Designing an antibody against the molybdopterin synthase sulfur carrier subunit

An isoleucine near the C-terminus, followed only by an alanine and two glycines, is the landmark of this site. The target is the molybdopterin synthase sulfur carrier subunit from the Bacteroidota/Chlorobiota group, and the binder is an antibody Fv. All structures and binding effects described here are computed, and none has been measured.

Target sequence: MMVTVRLPGSLRSFAGNKSECSMDGATVDEVLQNLTKQYAGLRFQLYAESGELRRFVNIFVNKDDIRGLHAGHTNVRTGDVISIIPSIAGG

Starting antibody: VH: QVQLLESGAELARPGASVKLSCKASGYTFTDYLMQWVRQRPGQGLEWIGAIDPEDGDTRYSQKFKGKATLTADTSSSTASMQLSSLASEDSAVYYCARLDVSNFYWGQGTSVTVSS VL: DIQMTQSPSSLSASLGGKVTITCKANQDIDHFLAWYQHKPGKGPRLLIYYADFLKSGISSRFSGSGSGRDYSFSISNLEPEDAATYYCLQWYSSPVTFGGGTKLEIK

Numbering runs sequentially along each chain. Antibody residues carry the label VH or VL, and unlabelled residues belong to the target. At the start, VH L99, VH F104 and VL W91 surround the tail residue I88. VH D52 and VH E54 form salt bridges with R55, while VH V101 and the aromatic side chains of VL CDR-L2 lie against a strand surface that includes F60 and I85. Each round changes the parent sequence, meaning the best design so far, and is compared with it.

1. What happens with VH L33Y in CDR-H1 and VL W91Y in CDR-L3? The variant is predicted to bind far more weakly and is dropped. In the parent, VH L33 rests against F56 and A89, while VL W91 touches I88 and hydrogen-bonds to the P86 backbone. The variant cannot be placed reliably. Tyrosine may crowd the leucine's space or fail to reproduce the tryptophan's ring and hydrogen-bond geometry.

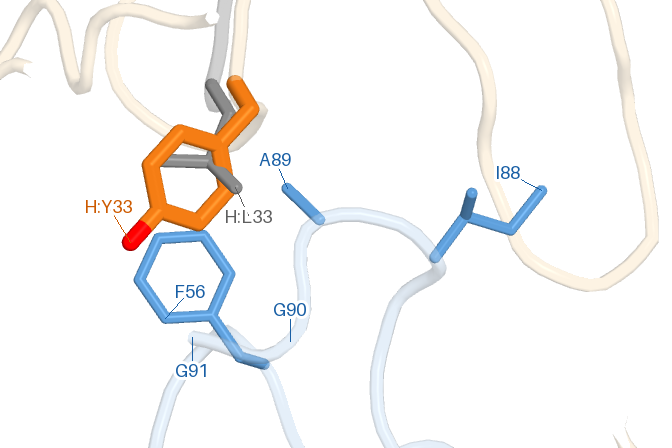
VH L33Y beside F56 and the tail from I88 to G91, with the old side chain gray, the new one orange and target residues blue. These views use one predicted model apiece and draw its polar contacts as dashes; only those that persist from model to model count as bonds in the text.

2. How does CDR-L2 respond to VL Y50E and VL D52T? The pair comes out far behind in the prediction, so the parent stays. VL Y50 lies against R6 and I85, whereas VL D52 only grazes K63. Glutamate could in principle pair with R6, but it offers no ring to cover I85. This explanation is tentative, since the variant has no dependable binding position.

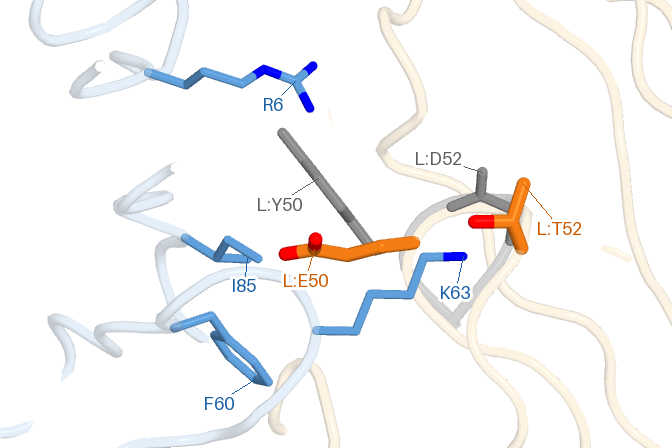
VL Y50E and VL D52T overlaid on the parent's pose, near R6, F60, K63 and I85.

3. What do VH Y32F, VH Q35Y and VH V101N do together? They are predicted to diminish binding sharply and are discarded. VH Y32 is marginal, but VH Q35 hydrogen-bonds to the I88 backbone and VH V101, in CDR-H3, touches F60 and I85. The variant's placement is uncertain. Replacing the glutamine's amide with a bulky ring could be costly, as could putting a polar group on that hydrophobic patch.

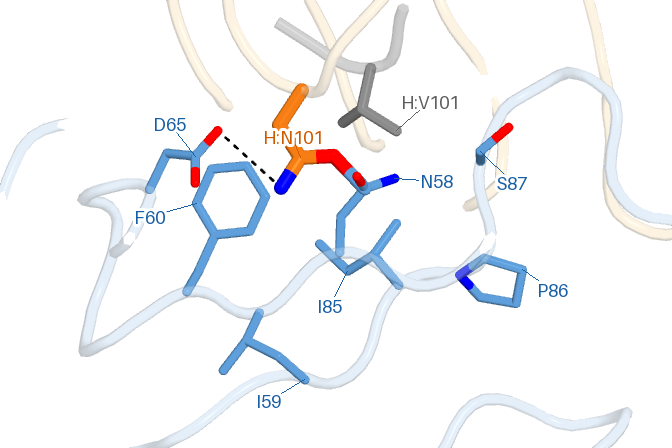
VH V101N with nearby N58, F60, I85 and S87.

4. Where do VL D30Y in CDR-L1 and VL Y49D in the framework leave the design? It is predicted to bind much worse, and neither change is kept. VL D30 forms a salt bridge with the helix residue R12, and VL Y49 leans on F60. No trustworthy complex emerges, but the chemistry looks mismatched at both places: the arginine loses its acidic partner, and the phenylalanine is offered a charge.

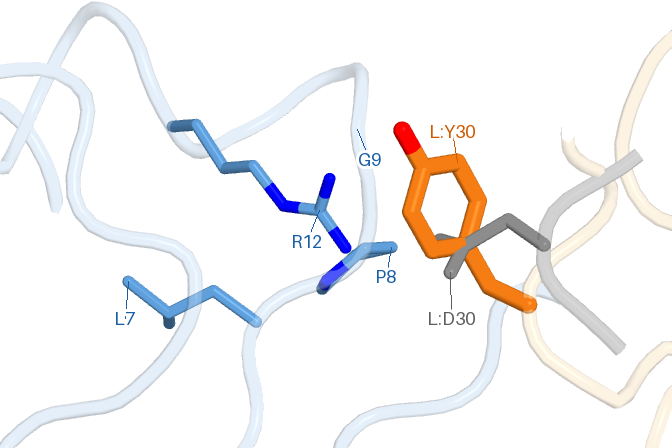
VL D30Y overlaid on the parent's pose, near L7, P8, G9 and R12.

5. What follows when VH V101I accompanies VL Y50E? Binding is predicted to be far weaker, and the parent stands. Both original residues touch I85, and the variant's own contacts are unresolved. Isoleucine adds just one carbon to valine, while the glutamate repeats a change from round 2. Suspicion therefore falls on losing the tyrosine, although a tight fit around the valine remains possible.

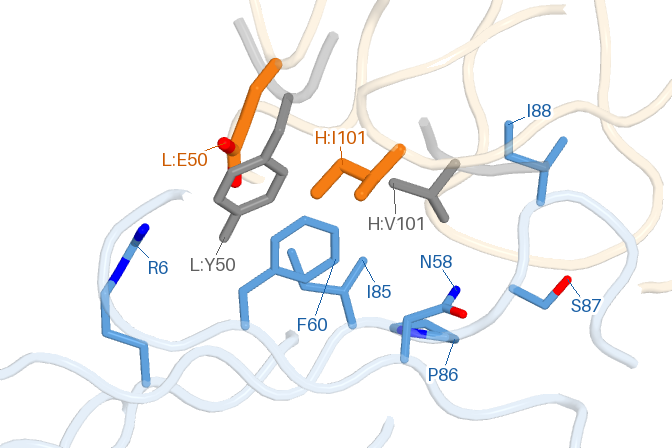
VH V101I and VL Y50E with R6, F60, I85 and neighbouring residues.

6. How do VH L99M in CDR-H3 and VL F32L in CDR-L1 fare? The variant is predicted to bind more tightly and becomes the parent sequence. VH M99 keeps the leucine's contact with I88. VL L32 retains P86 but gives up the phenylalanine's reach to P8 and I85, and the VH D31 backbone gains a hydrogen bond to R55. Flexible methionine may fit I88 more comfortably, but neither change is tested alone.

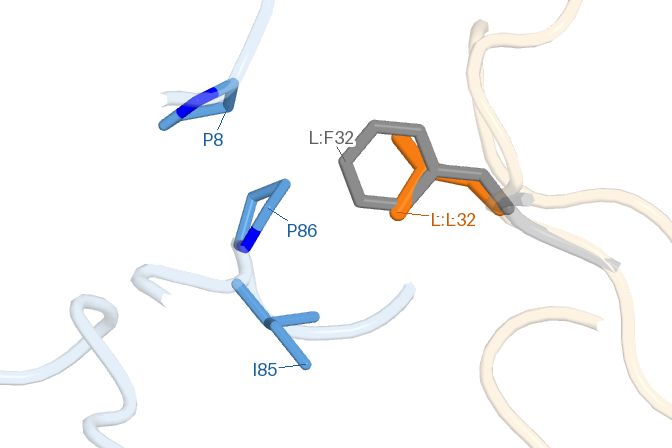
VL F32L beside P8, I85 and P86.

7. What is the effect of VL H31N in CDR-L1 with VL F53I in CDR-L2? The variant comes out behind in the prediction and is set aside. VL H31 only brushes R6, and asparagine makes no lasting contact. VL F53 spans F60 and K63, whereas isoleucine reaches only K63. A broad ring may cover this surface better than a compact, branched side chain.

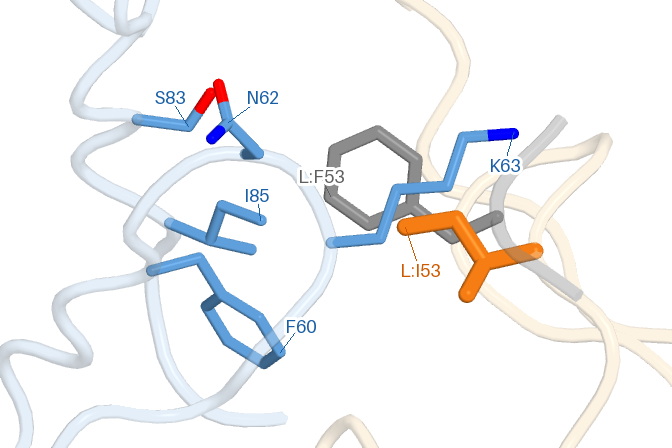
VL F53I with F60, N62, K63, S83 and I85.

8. What do VL S94F and VL P95V bring to CDR-L3? They are predicted to boost binding, and both enter the parent sequence. Neither original residue holds a steady contact. VL F94 now lies against G90 and G91, plausibly because glycine leaves its backbone exposed to a flat ring. VL V95 stays off the target, though removing proline may let the loop adjust. VL V96 gains contact with A89, while the VH D31 hydrogen bond to R55 disappears.

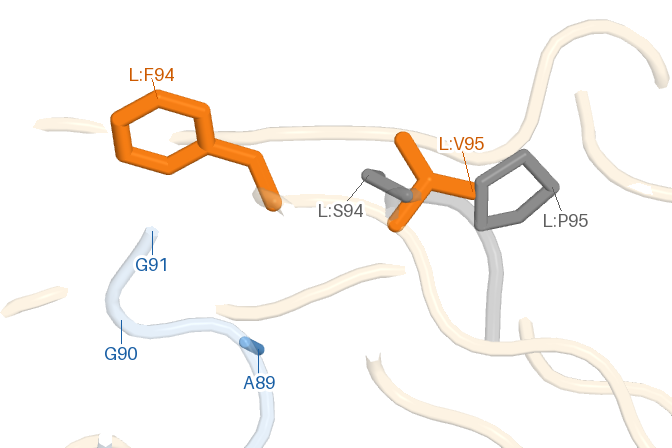
VL S94F and VL P95V near A89, G90 and G91.

9. How does the combination of VH E54Y, VH V101Q and VL S93Y compare? It is predicted to bind much more weakly and is rejected. In CDR-H2, VH Y54 still touches R55 but cannot form the salt bridge. VH Q101 keeps F60 and hydrogen-bonds to N58, yet loses I85. VL Y93 loses the serine's faint contact with the tail. Although VL Y49 gains I88, VH M99 leaves it, VH S102 leaves F60, and VL D30 loses a hydrogen bond to the G9 backbone. The gains apparently cannot offset this wider disruption.

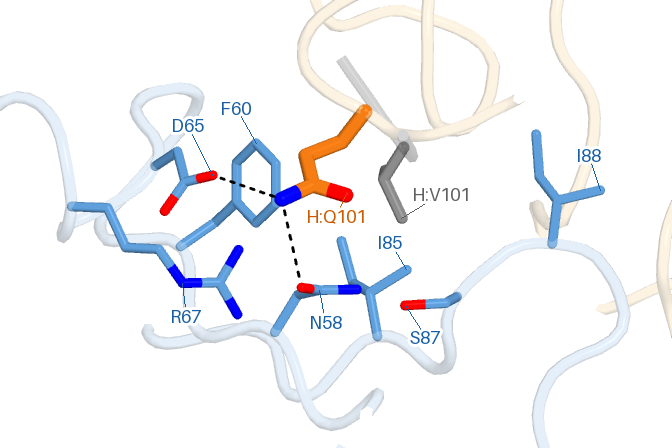
VH V101Q with N58, F60, I85, S87 and I88.

10. What comes of pairing VH V101R with VL D30F? The design falls far behind in the prediction and goes no further. Arginine brings length and charge to the valine's place against F60 and I85. Phenylalanine can supply neither the aspartate's salt bridge to R12 nor its hydrogen bond to G9. Either could explain why no convincing binding position is found.

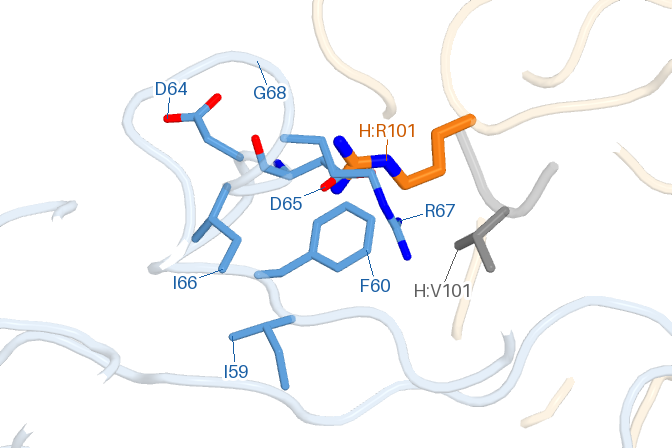
VH V101R overlaid on the parent's pose, near F60, D64, D65 and R67.

11. What results from VH Y32W, VH D52R and VL F94L? The variant is predicted to bind worse, so the parent is retained. VH W32 loses the tyrosine's slight touch on R55. VH R52 still meets F56 but replaces a salt bridge to R55 with a like charge. VH D31 picks up that arginine, while the VH T30 hydrogen bond and VH E54 packing against it are lost. VL L94 covers G90 but not G91. Both charge repulsion and reduced tail coverage may contribute.

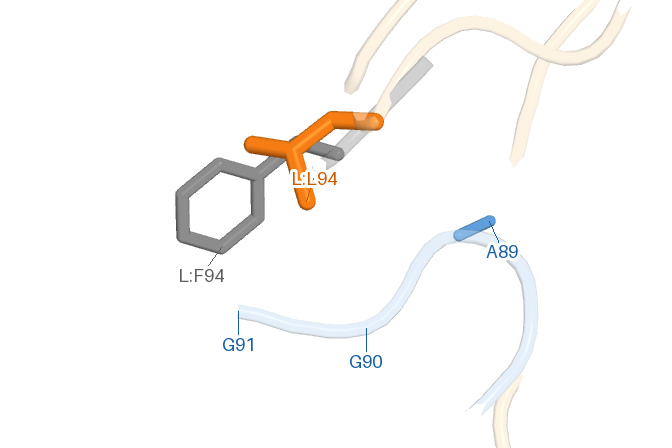
VL F94L beside A89, G90 and G91.

12. How do VH Y32L and VL Y49N affect the design? They are predicted to diminish binding greatly and are not kept. VH Y32 hardly reaches R55, but VL Y49 both contacts F60 and hydrogen-bonds to the K63 backbone. The variant's pose is unreliable. Asparagine, like aspartate in round 4, is probably too short and polar to do the tyrosine's job, though VH Y32 could matter for loop shape.

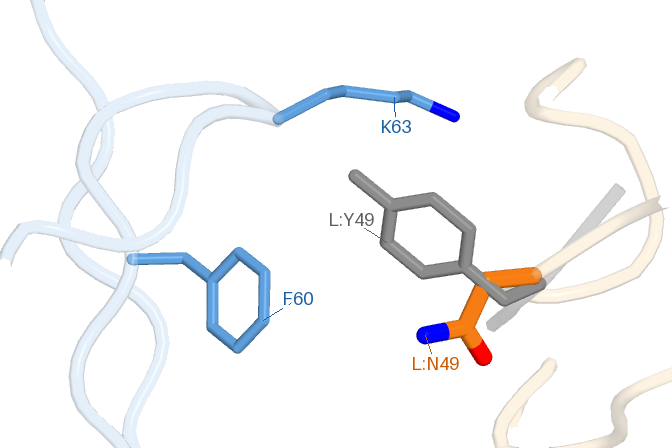
VL Y49N near F60 and K63.

13. What if VH L33Y and VL W91Y are joined by VH M99G? The prediction puts this variant far behind, leaving the parent unchanged. On top of the changes from round 1, glycine removes the side chain that meets I88 and may loosen CDR-H3. All three original residues touch the tail, so its pocket is plausibly disrupted, but the variant yields no reliable structure of the complex.

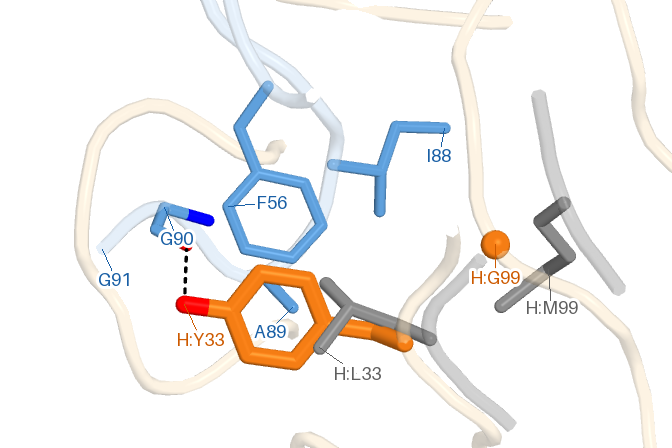
VH L33Y and VH M99G with F56 and the tail from I88 to G91.

14. What is the outcome of VH F104V, VL H31F and VL D52S? The variant is predicted to bind better, and all three pass into the parent sequence. VH F104, in CDR-H3, gives up its contact with I88, and the backbone hydrogen bond from VL D52 to K63 is lost. None of the new residues touches the target steadily, nor does the VL H31 being replaced. The contacts do not explain this gain.

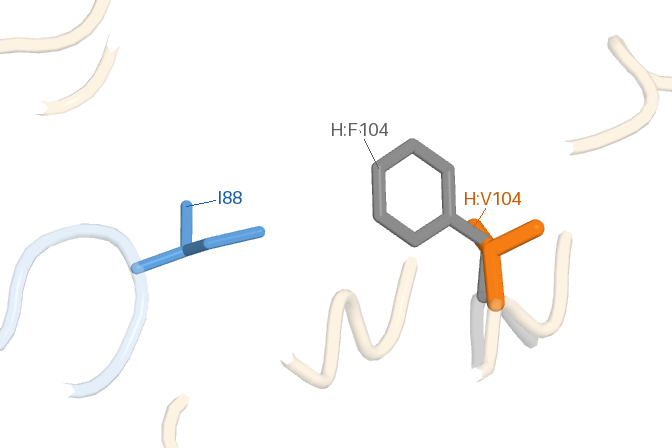
VH F104V near I88.

15. How does the design take VH D52S, VL L32M and VL V96D? It is predicted to bind far worse, and the changes are dropped. Serine removes a charged partner of R55, methionine alters the side chain against P86, and aspartate puts a charge where valine meets A89. The two charge changes seem the likelier causes, but the variant cannot be positioned with confidence.

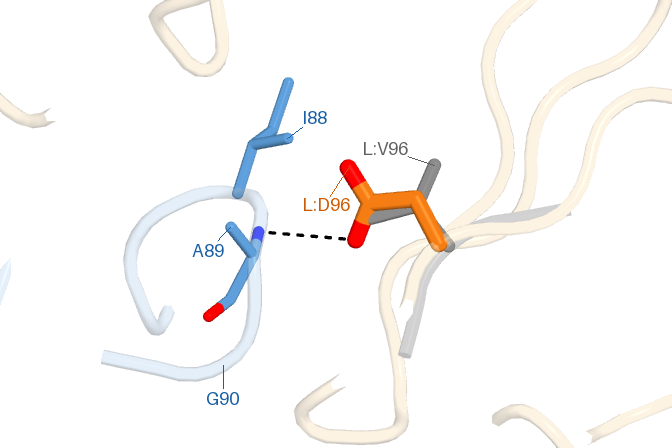
VL V96D beside I88, A89 and G90.

16. What do VL F53D and VL S93H do? They come out far behind in the prediction, and the parent holds. VL F53, which in this parent rests against N62 and K63, becomes an aspartate that forms a salt bridge with R6 instead. VL H93 only skims G91, and VH D52 gains contact with F56. As in round 7, losing the ring may be costly, and the new salt bridge does not rescue the variant.

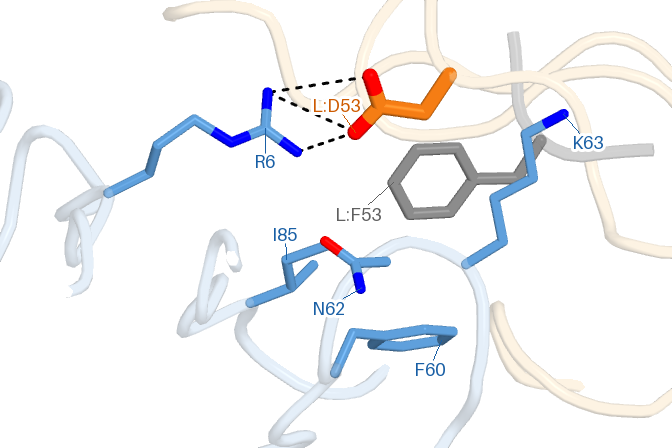
VL F53D with R6, F60, N62, K63 and I85.

17. What happens when VH M99A accompanies VL W91Y? The variant is predicted to bind far more weakly and is discarded. Both changes shrink side chains that touch I88, and the tryptophan's hydrogen bond to P86 is put at risk, though the new contacts cannot be established. Every variant containing VL W91Y fares badly, which points to a need for tryptophan without isolating it.

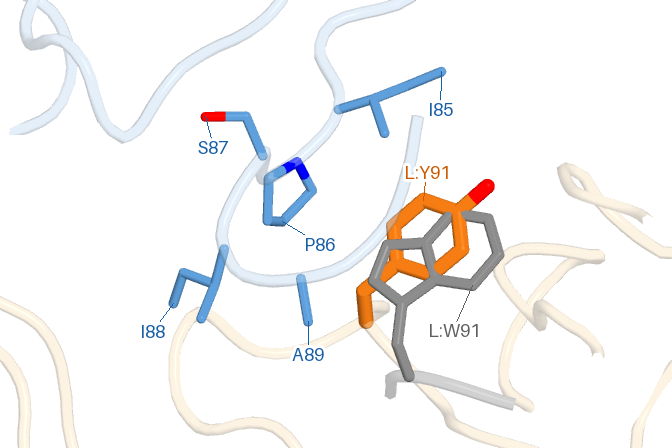
VL W91Y with I85, P86, S87, I88 and A89.

The best design comes from round 14 and is predicted to bind far better than the start, with a confidently modelled interface. It carries VH L99M and VH F104V, together with VL H31F, VL F32L, VL D52S, VL S94F and VL P95V.

Final antibody: VH: QVQLLESGAELARPGASVKLSCKASGYTFTDYLMQWVRQRPGQGLEWIGAIDPEDGDTRYSQKFKGKATLTADTSSSTASMQLSSLASEDSAVYYCARMDVSNVYWGQGTSVTVSS VL: DIQMTQSPSSLSASLGGKVTITCKANQDIDFLLAWYQHKPGKGPRLLIYYASFLKSGISSRFSGSGSGRDYSFSISNLEPEDAATYYCLQWYSFVVTFGGGTKLEIK

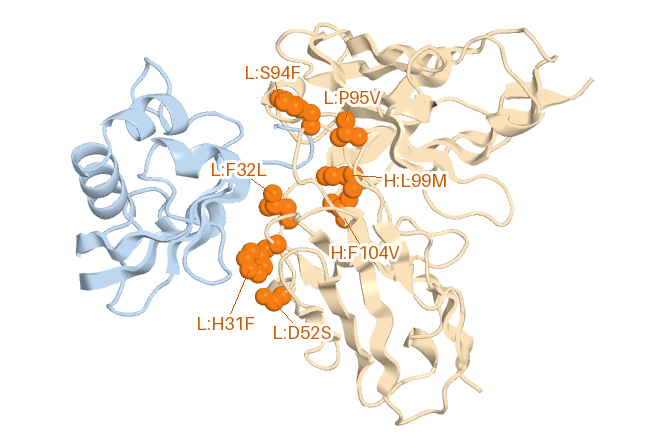
The final complex, with the target pale blue, the antibody pale orange and side chains that differ from the start as orange spheres.

What does this target want from a binder? Since changes always come in groups, the advice for any one position is an inference. Around the tail, the predictions favor a hydrophobic pocket: VH M99 and VL W91 against I88, VH L33 and VL V96 against A89, and the ring of VL F94 over G90 and G91. Hydrogen bonds from VL W91, VH Q35 and VH R59 hold the backbone of P86, I88 and A89, respectively. Leucine suffices at VL 32, beside P86.

On the strand surface and adjoining loop, the predictions favor a small hydrophobic VH V101 against F60 and I85, with aromatic rings at VL 49, VL 50 and VL 53. The flanking arginines suit acidic partners: VH D52 and VH E54 for R55, and VL D30 for R12. The predictions argue against removing those acids, hollowing out VH 99, replacing VL W91, or trading hydrophobic coverage for small polar or charged side chains, even when a new hydrogen bond or salt bridge appears.